Editing a nanobody against SEC13

The target is Protein SEC13 homolog: MGVNSVSWAPATSPGSIVSSAPGPGSVGNRRFVTGGSDNVLKIWSFDPASQSYKQEGEPLTGHTDWVRDVAWSPTVLQKSYIASASQDKTVRIWTSDPSSNGQWDSKVLNFDAPVWRVSWSLSGNVLAVSGADNKVSLWKENLRGEWECVKSIEE

The starting nanobody is: QVQLVESGGGLVQAGGSLRLSCAASGRTSSIKAMGWFRQAQGKEREFVATIIRSGGRTYYTNSVKGRFTISRDDATNTVYLQMNSLKPEDTAIYYCAALELDTDILLHRERLYDYWGQGTQVTVSS

Computed backbone of the complex, before any changes:
């Protein structure tokens, strides 16, 4: 079973900052996400005590086929956002806030074909999605937290 | 509704300079980026440069980096393309394009852009 994609959280994202004594060069707790052929996402965080990365919480389940791509949003707002693209013809947008004790909720975007790639804009406000249908669609979250396709372009 | 009008095209000798202008009118508050594409005779339209309103970041195709500069005057909703060290291969119709989506990805894709000007001819002679 292979890992198909990995993506780092931004260094200043929620959960990346460790409370510590004052001092120059404070280091935040680094995190990344993986997705693969076991159909799940896994969150990994650096454990200072062991000086190694450990799986954070349970695997994120919902996809019913290979996770082909994952992308952690570069936004430094209150919530963390992760997008995943799957052979199951969906993208899932996973969200977690600092108060959720490591729990992630997801919203599902449905497509007519397997999805291969997800990519966030630099600001994190637009998600680009592409897959087997030779289209690139752009998505934004509205004020109610719902995701809308705002552009679709064919190659 | 947004309207784009290009100006500043013309004939210039190789090594010369031209400055193109694109004035936007109508519902200009919706515009999040403006840029330039060009189409040489017998060729597909290609990306030249774009400037994003938010933060003023600029993007260029490789063949014009260091020679062309895109800039924006927010007060007049006008975008400029300063073209220096012009070469015969820069000969083309130059089109202004505007985008209502605030994004920094896919800016080289002409199908991303919502509004287009009529084009202005630039001819660079040997």
């Amino acid at each position: 079973m292979g890992v198909n994609s990995v993506s780092w959280a931004p260094a200043t994202s929620p959960g990346s900052i460790v409370s510590s004594a004052p001092g120059p060069g404070s280091v935040g707790n680094r995190r990344f996400v993986t997705g693969g052929s076991d159909n799940v996402l896994k969150i990994w965080s650096f454990d200072p005590a062991s000086q190694s990365y450990k799986q954070e919480g349970e695997p994120l389940t919902g996809h019913t086929d290979w996770v082909r791509d994952v992308a952690w949003s570069p936004t430094v707002l209150q919530k963390s956002y992760i997008a995943s693209a799957s052979q199951d013809k969906t993208v899932r947008i996973w969200t977690s806030d600092p108060s959720s004790n490591g729990q992630w909720d997801s919203k599902v975007l449905n497509f007519d074909a397997p999805v291969w790639r997800v990519s966030w804009s630099l600001s994190g406000n637009v998600l680009a999605v592409s897959g087997a249908d030779n289209k690139v669609s752009l998505w934004k979250e509205n004020l109610r937290g719902e995701w809308e396709c705002v552009k679709s372009i064919e190659e | 509704q947004v309207q784009l009008v290009e100006s500043g095209g013309g004939l210039v000798q190789a090594g010369g300079s031209l400055r193109l202008s694109c004035a936007a009118s109508g519902r200009t508050s919706s515009i999040k980026a403006m840029g330039w594409f060009r189409q040489a005779q017998g060729k597909e339209r290609e990306f030249v440069a774009t400037i994003i309103r938010s933060g003023g970041r600029t993007y260029y195709t490789n063949s014009v980096k260091g020679r062309f500069t895109i800039s924006r005057d927010d007060a007049t909703n006008t975008v400029y393309l300063q073209m220096n060290s012009l070469k015969p291969e820069d000969t083309a119709i130059y089109y202004c394009a505007a985008l209502e989506l605030d994004t920094d990805i896919l800016l080289h894709r002409e199908r991303l852009y919502d509004y287009w000007g009529q084009g202005t001819q630039v001819t660079v002679s040997s």

The site consists of target strand residues S119, W120, L127, A128, V136, L138, K140, V150, K151, I153 and E154, and loop residues S121, L122, N125, V126 and E155. The starting binder meets it with CDR3, its third variable loop. Numbering runs sequentially along each chain. Every structure and binding effect here is predicted by computer, not measured.

We begin with D104E. Binder D104 rests against target S121 and L122 and hydrogen bonds to the L122 backbone. Here's what the edit does: it lowers predicted affinity. No reliable pose emerges. The charge is unchanged, so the extra carbon probably spoils the fit to that backbone.

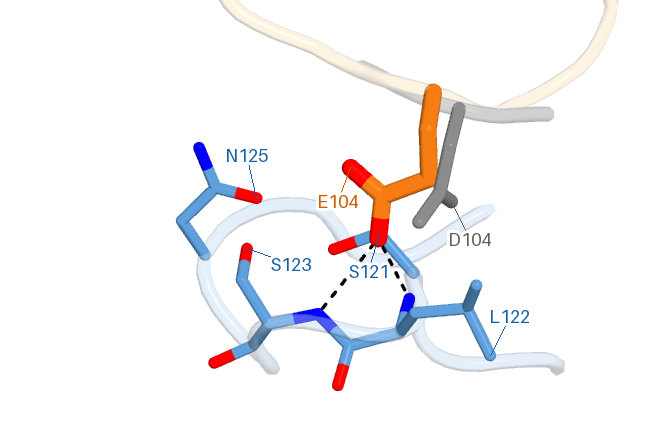
D104E is shown with target S121, L122, S123 and N125, with the old side chain gray, the new one orange and target residues blue. In every panel, a dashed line is a polar contact in that particular model; only those that persist from model to model count as bonds in the text.

D104V replaces the same hydrogen-bonding aspartate. As for this edit, the binder ends up binding far worse in the prediction. Its placement is again uncertain. Valine is compact but has no polar tip, suggesting that position 104 needs both short reach and a hydrogen bond acceptor.

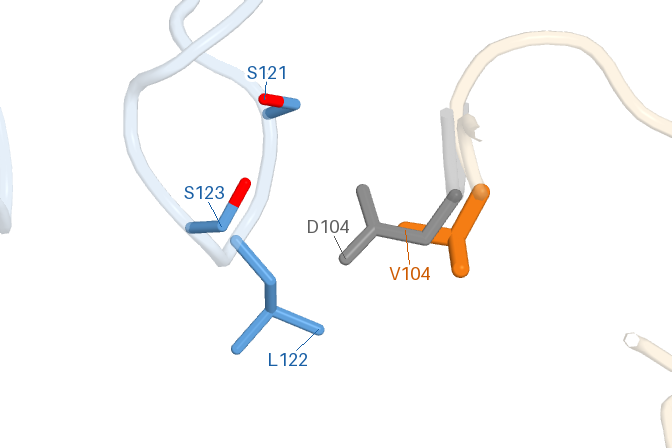
D104V appears beside target S121, L122 and S123.

Next comes L112E. Binder L112 lies against target K151 and hydrogen bonds to it through its own backbone. With glutamate introduced, predicted affinity falls steeply. There is no dependable pose. An acid beside a lysine sounds attractive, but leucine's nonpolar contact may matter more here.

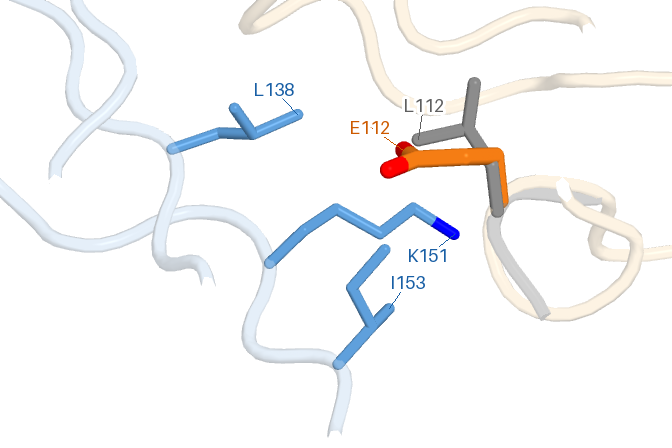
L112E, overlaid on the earlier design's pose, is shown with target L138, K151 and I153.

T103K changes a binder threonine that sits against target V126. In this variant, the modelled interaction is greatly weakened. The binder finds no convincing position, perhaps because a long, charged side chain fits poorly beside that valine.

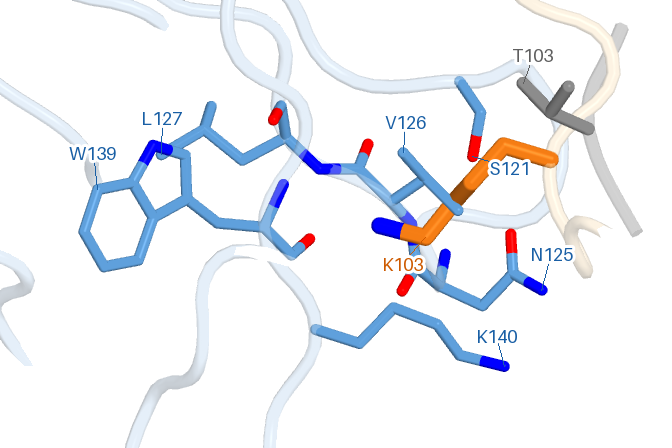
T103K, overlaid on the earlier design's pose, is shown with target S121, N125, V126, L127, W139 and K140.

Now consider R111K. Binder R111 contacts target I153 and hydrogen bonds to the E154 backbone. Provided lysine is present, the binder's hold is expected to tighten. K111 keeps the I153 contact but lacks the hydrogen bond, so the contacts don't explain the gain. R111K joins the best design so far.

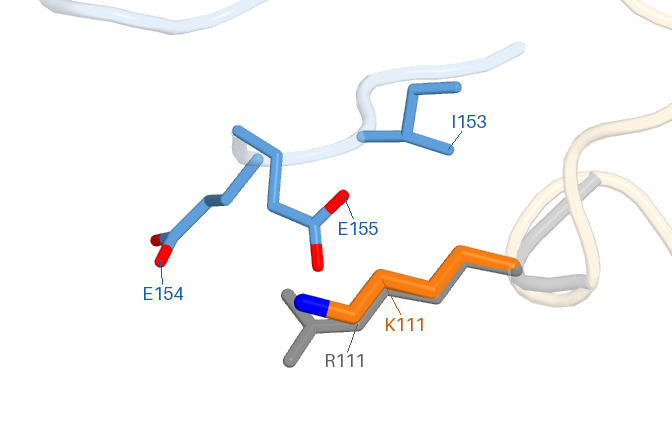
R111K is drawn with target I153, E154 and E155.

T103D returns to the binder's threonine, which now only grazes target S121 and V126. Compared with the best design so far, the computed outcome is strongly negative for binding. D103 hydrogen bonds to target S121 and S123 and rests on V126, and binder I105 reaches target L138. However, binder L101 leaves target V150 and K151, and binder D102 loses its backbone bond to target N125. The new bonds seem to cost the loop its seating. Like lysine, aspartate brings charge to a spot that may prefer a neutral residue.

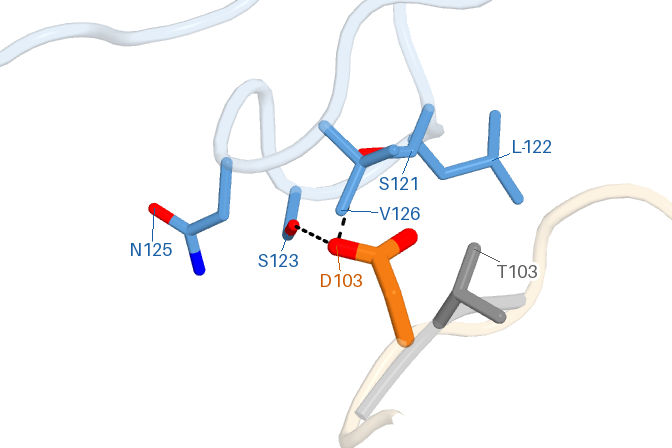
T103D is drawn with target S121, L122, S123, N125 and V126.

D114K reverses the charge of binder D114, which forms a salt bridge with target K151. The edit sharply lowers predicted affinity. No trustworthy pose results, plausibly because an attractive pair has become two repelling lysines.

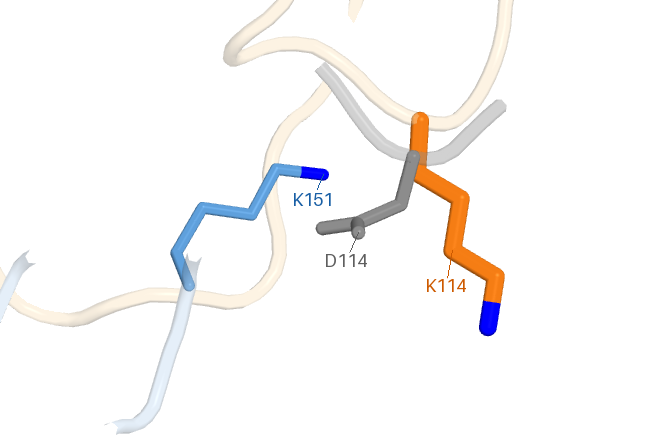
D114K appears beside target K151.

The next step is I105L, at a binder isoleucine that currently contacts target S121. Here the binder is predicted to end up binding better. L105 nestles against target W120, S121, V126, A128 and L138. Elsewhere, binder R57 in CDR2 meets target L122, while binder L101 loses touch with target K151. Leucine branches farther from the backbone than isoleucine, which probably lets it settle into this largely nonpolar pocket. We carry I105L forward with R111K.

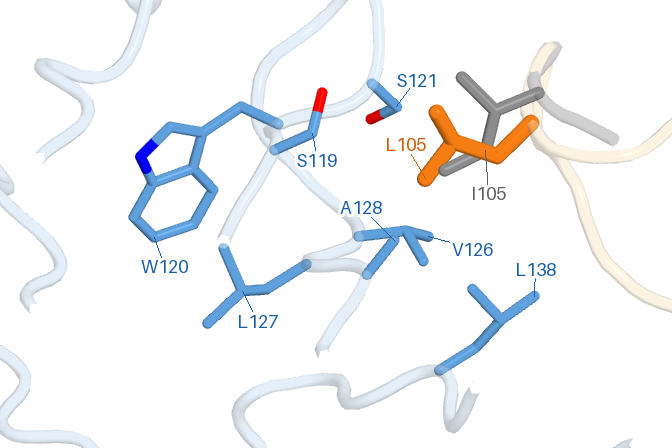
I105L is shown among target S119, W120, S121, V126, L127, A128 and L138.

D102L alters a binder residue whose backbone hydrogen bonds to target N125. With leucine introduced, computed affinity falls. The backbone bond survives, but binder L105 loses contact with target L138. Aspartate may help shape the loop, since leucine adds no packing of its own.

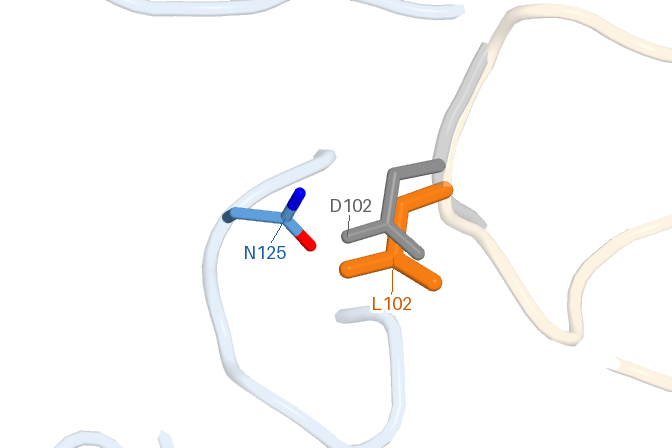
D102L appears beside target N125.

D114Y puts an aromatic ring in place of the binder's salt bridge to target K151. In this variant, the predicted interaction is severely weakened. The pose cannot be assigned with confidence. Tyrosine brings no repelling charge, so losing the acid may be enough to hurt, though its bulk could contribute.

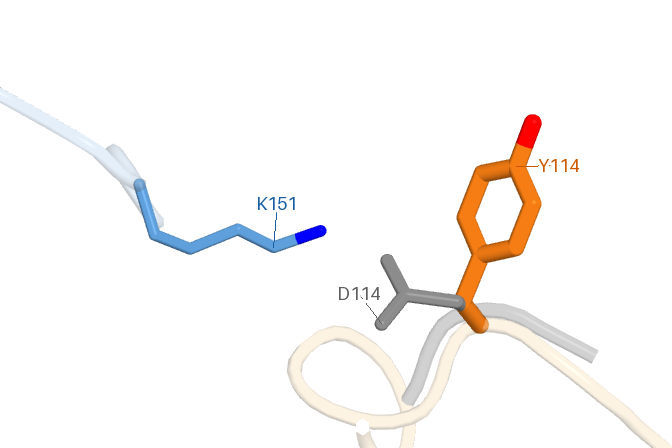
D114Y is drawn with target K151.

We turn to L106G. Binder L106 lies on target V136 and L138. With glycine there, the hold is expected to loosen greatly. The model offers no secure pose. Removing the side chain presumably uncovers this hydrophobic patch and makes the loop floppier.

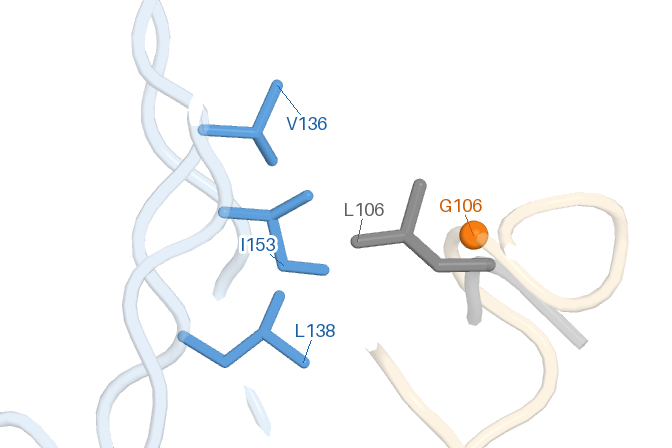
L106G is shown with target V136, L138 and I153.

R109Y replaces a binder arginine that hydrogen bonds to the target's E154 backbone and both touches and forms a salt bridge with E155. Against the best design so far, the computed result is negative for binding. Y109 still touches E155 and hydrogen bonds to it, while binder K111 takes over the E154 bond. But binder R57 leaves target L122, and binder L105 leaves target L138. A neutral hydroxyl is probably a poorer partner than arginine for this acidic stretch.

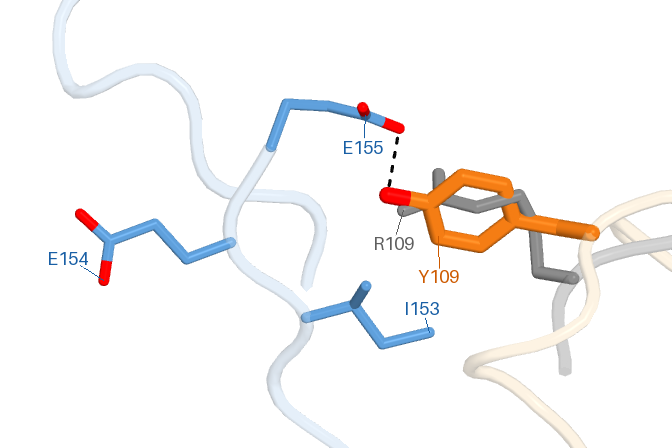
R109Y is drawn with target I153, E154 and E155.

L105G removes the binder leucine seated among target W120, S121, V126, A128 and L138. Here's what that does: it cuts predicted affinity heavily. No reliable pose remains, which suggests that the pocket needs a side chain to occupy it.

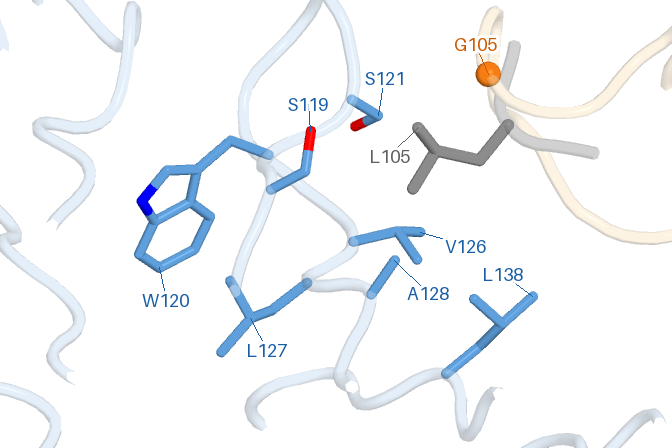
L105G is shown among target S119, W120, S121, V126, L127, A128 and L138.

L106V shortens the binder leucine covering target V136 and L138. As for this edit, the modelled binder ends up binding much worse. V106 only brushes target A128, V136 and L138, and the pose shifts. Binder L101 trades target V150 for V126. Binder D102 gives up target N125 to touch L122 and hydrogen bond to its backbone, while binder R57 loses L122. Being hydrophobic is apparently not enough without leucine's reach.

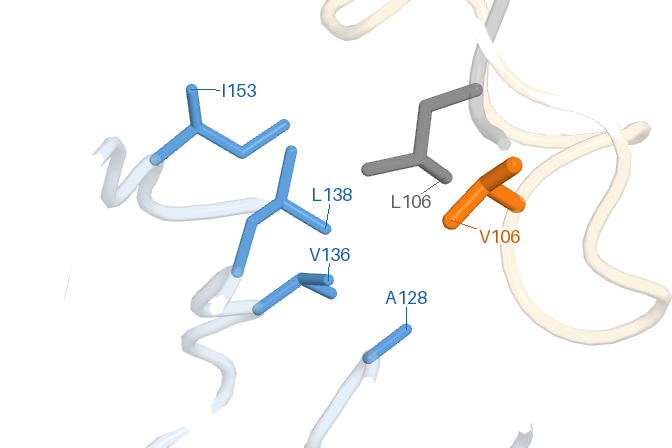
L106V is drawn with target A128, V136, L138 and I153.

L106T tries threonine in place of that same leucine on target V136 and L138. With it introduced, predicted affinity drops steeply. T106 makes only glancing contact with target V136, L138 and I153. Like glycine and valine, it seems too short, and its hydroxyl is a poor match for a greasy surface.

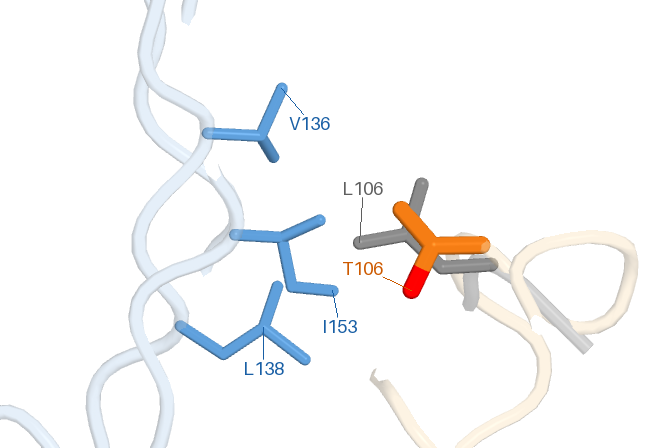
L106T appears beside target V136, L138 and I153.

D114S exchanges the binder aspartate paired with target K151 for a small, neutral residue. In this variant, the computed interaction is much weakened. S114 scarcely reaches K151, and the backbone bond to that lysine passes from binder L112 to binder K111. With positive, bulky and small replacements all faring badly, the likely common cause is the missing negative charge.

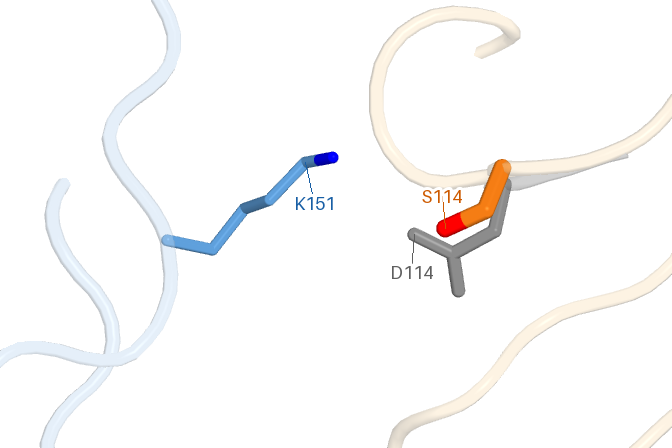
D114S is drawn with target K151.

L105Q puts an amide in place of the binder leucine touching target W120, S121, V126, A128 and L138. Provided glutamine is present, the hold is predicted to tighten. Q105 keeps the S121 contact and gives up the other packing, but hydrogen bonds to the target's S119 backbone. Like leucine, it is unbranched next to the backbone, and it probably gains by reaching a polar partner within the pocket. L105Q is kept.

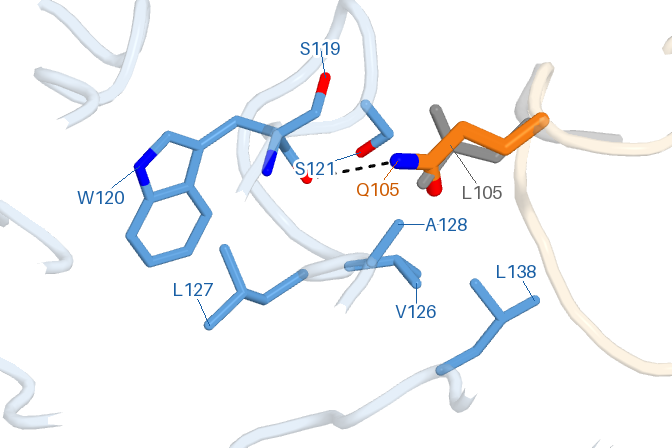
L105Q is shown among target S119, W120, S121, V126, L127, A128 and L138.

The best design overall is I105Q/R111K relative to the start. It is predicted to bind far better than the starting nanobody, with a confidently modelled interface.

Its sequence is: QVQLVESGGGLVQAGGSLRLSCAASGRTSSIKAMGWFRQAQGKEREFVATIIRSGGRTYYTNSVKGRFTISRDDATNTVYLQMNSLKPEDTAIYYCAALELDTDQLLHREKLYDYWGQGTQVTVSS

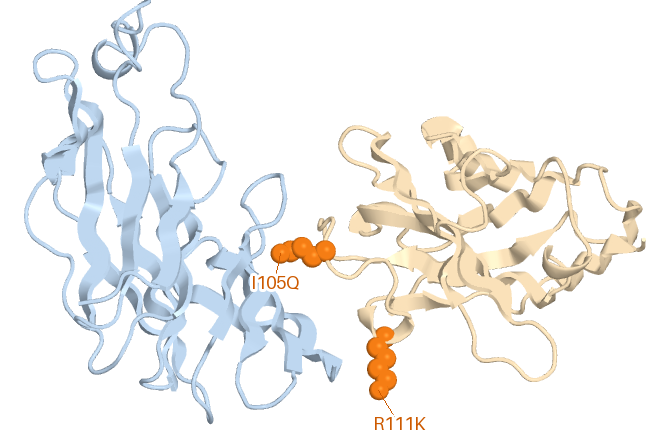
The final complex has the target in pale blue, the binder in pale orange and the side chains that differ from the start as orange spheres.

So what does this target want? Around target S119 to V126, the predictions favor a precise, partly polar fit. Binder position 105 does best with glutamine bonding to the S119 backbone, followed by leucine, then isoleucine. Position 104 favors a short aspartate bonding to the L122 backbone, position 103 a neutral threonine against V126, and position 102 aspartate over leucine, though its bond to N125 comes from its own backbone.

On the target's nonpolar surfaces, the predictions favor binder leucines: L106 on V136 and L138, and L112 along K151 and I153. Binder L101 also covers target V126, L138, K140 and V150, and binder R57 touches target L122, though neither was varied. Target K151 calls for an acid at binder position 114. Near target I153 and E154, arginine is preferred to tyrosine at binder position 109, and lysine to arginine at 111.

The predictions argue against glycine at binder position 105, shorter side chains at 106, charge at 103, an acid at 112, and giving up aspartate at 104 or 114. They favor new hydrogen bonds when the rest of the loop stays seated.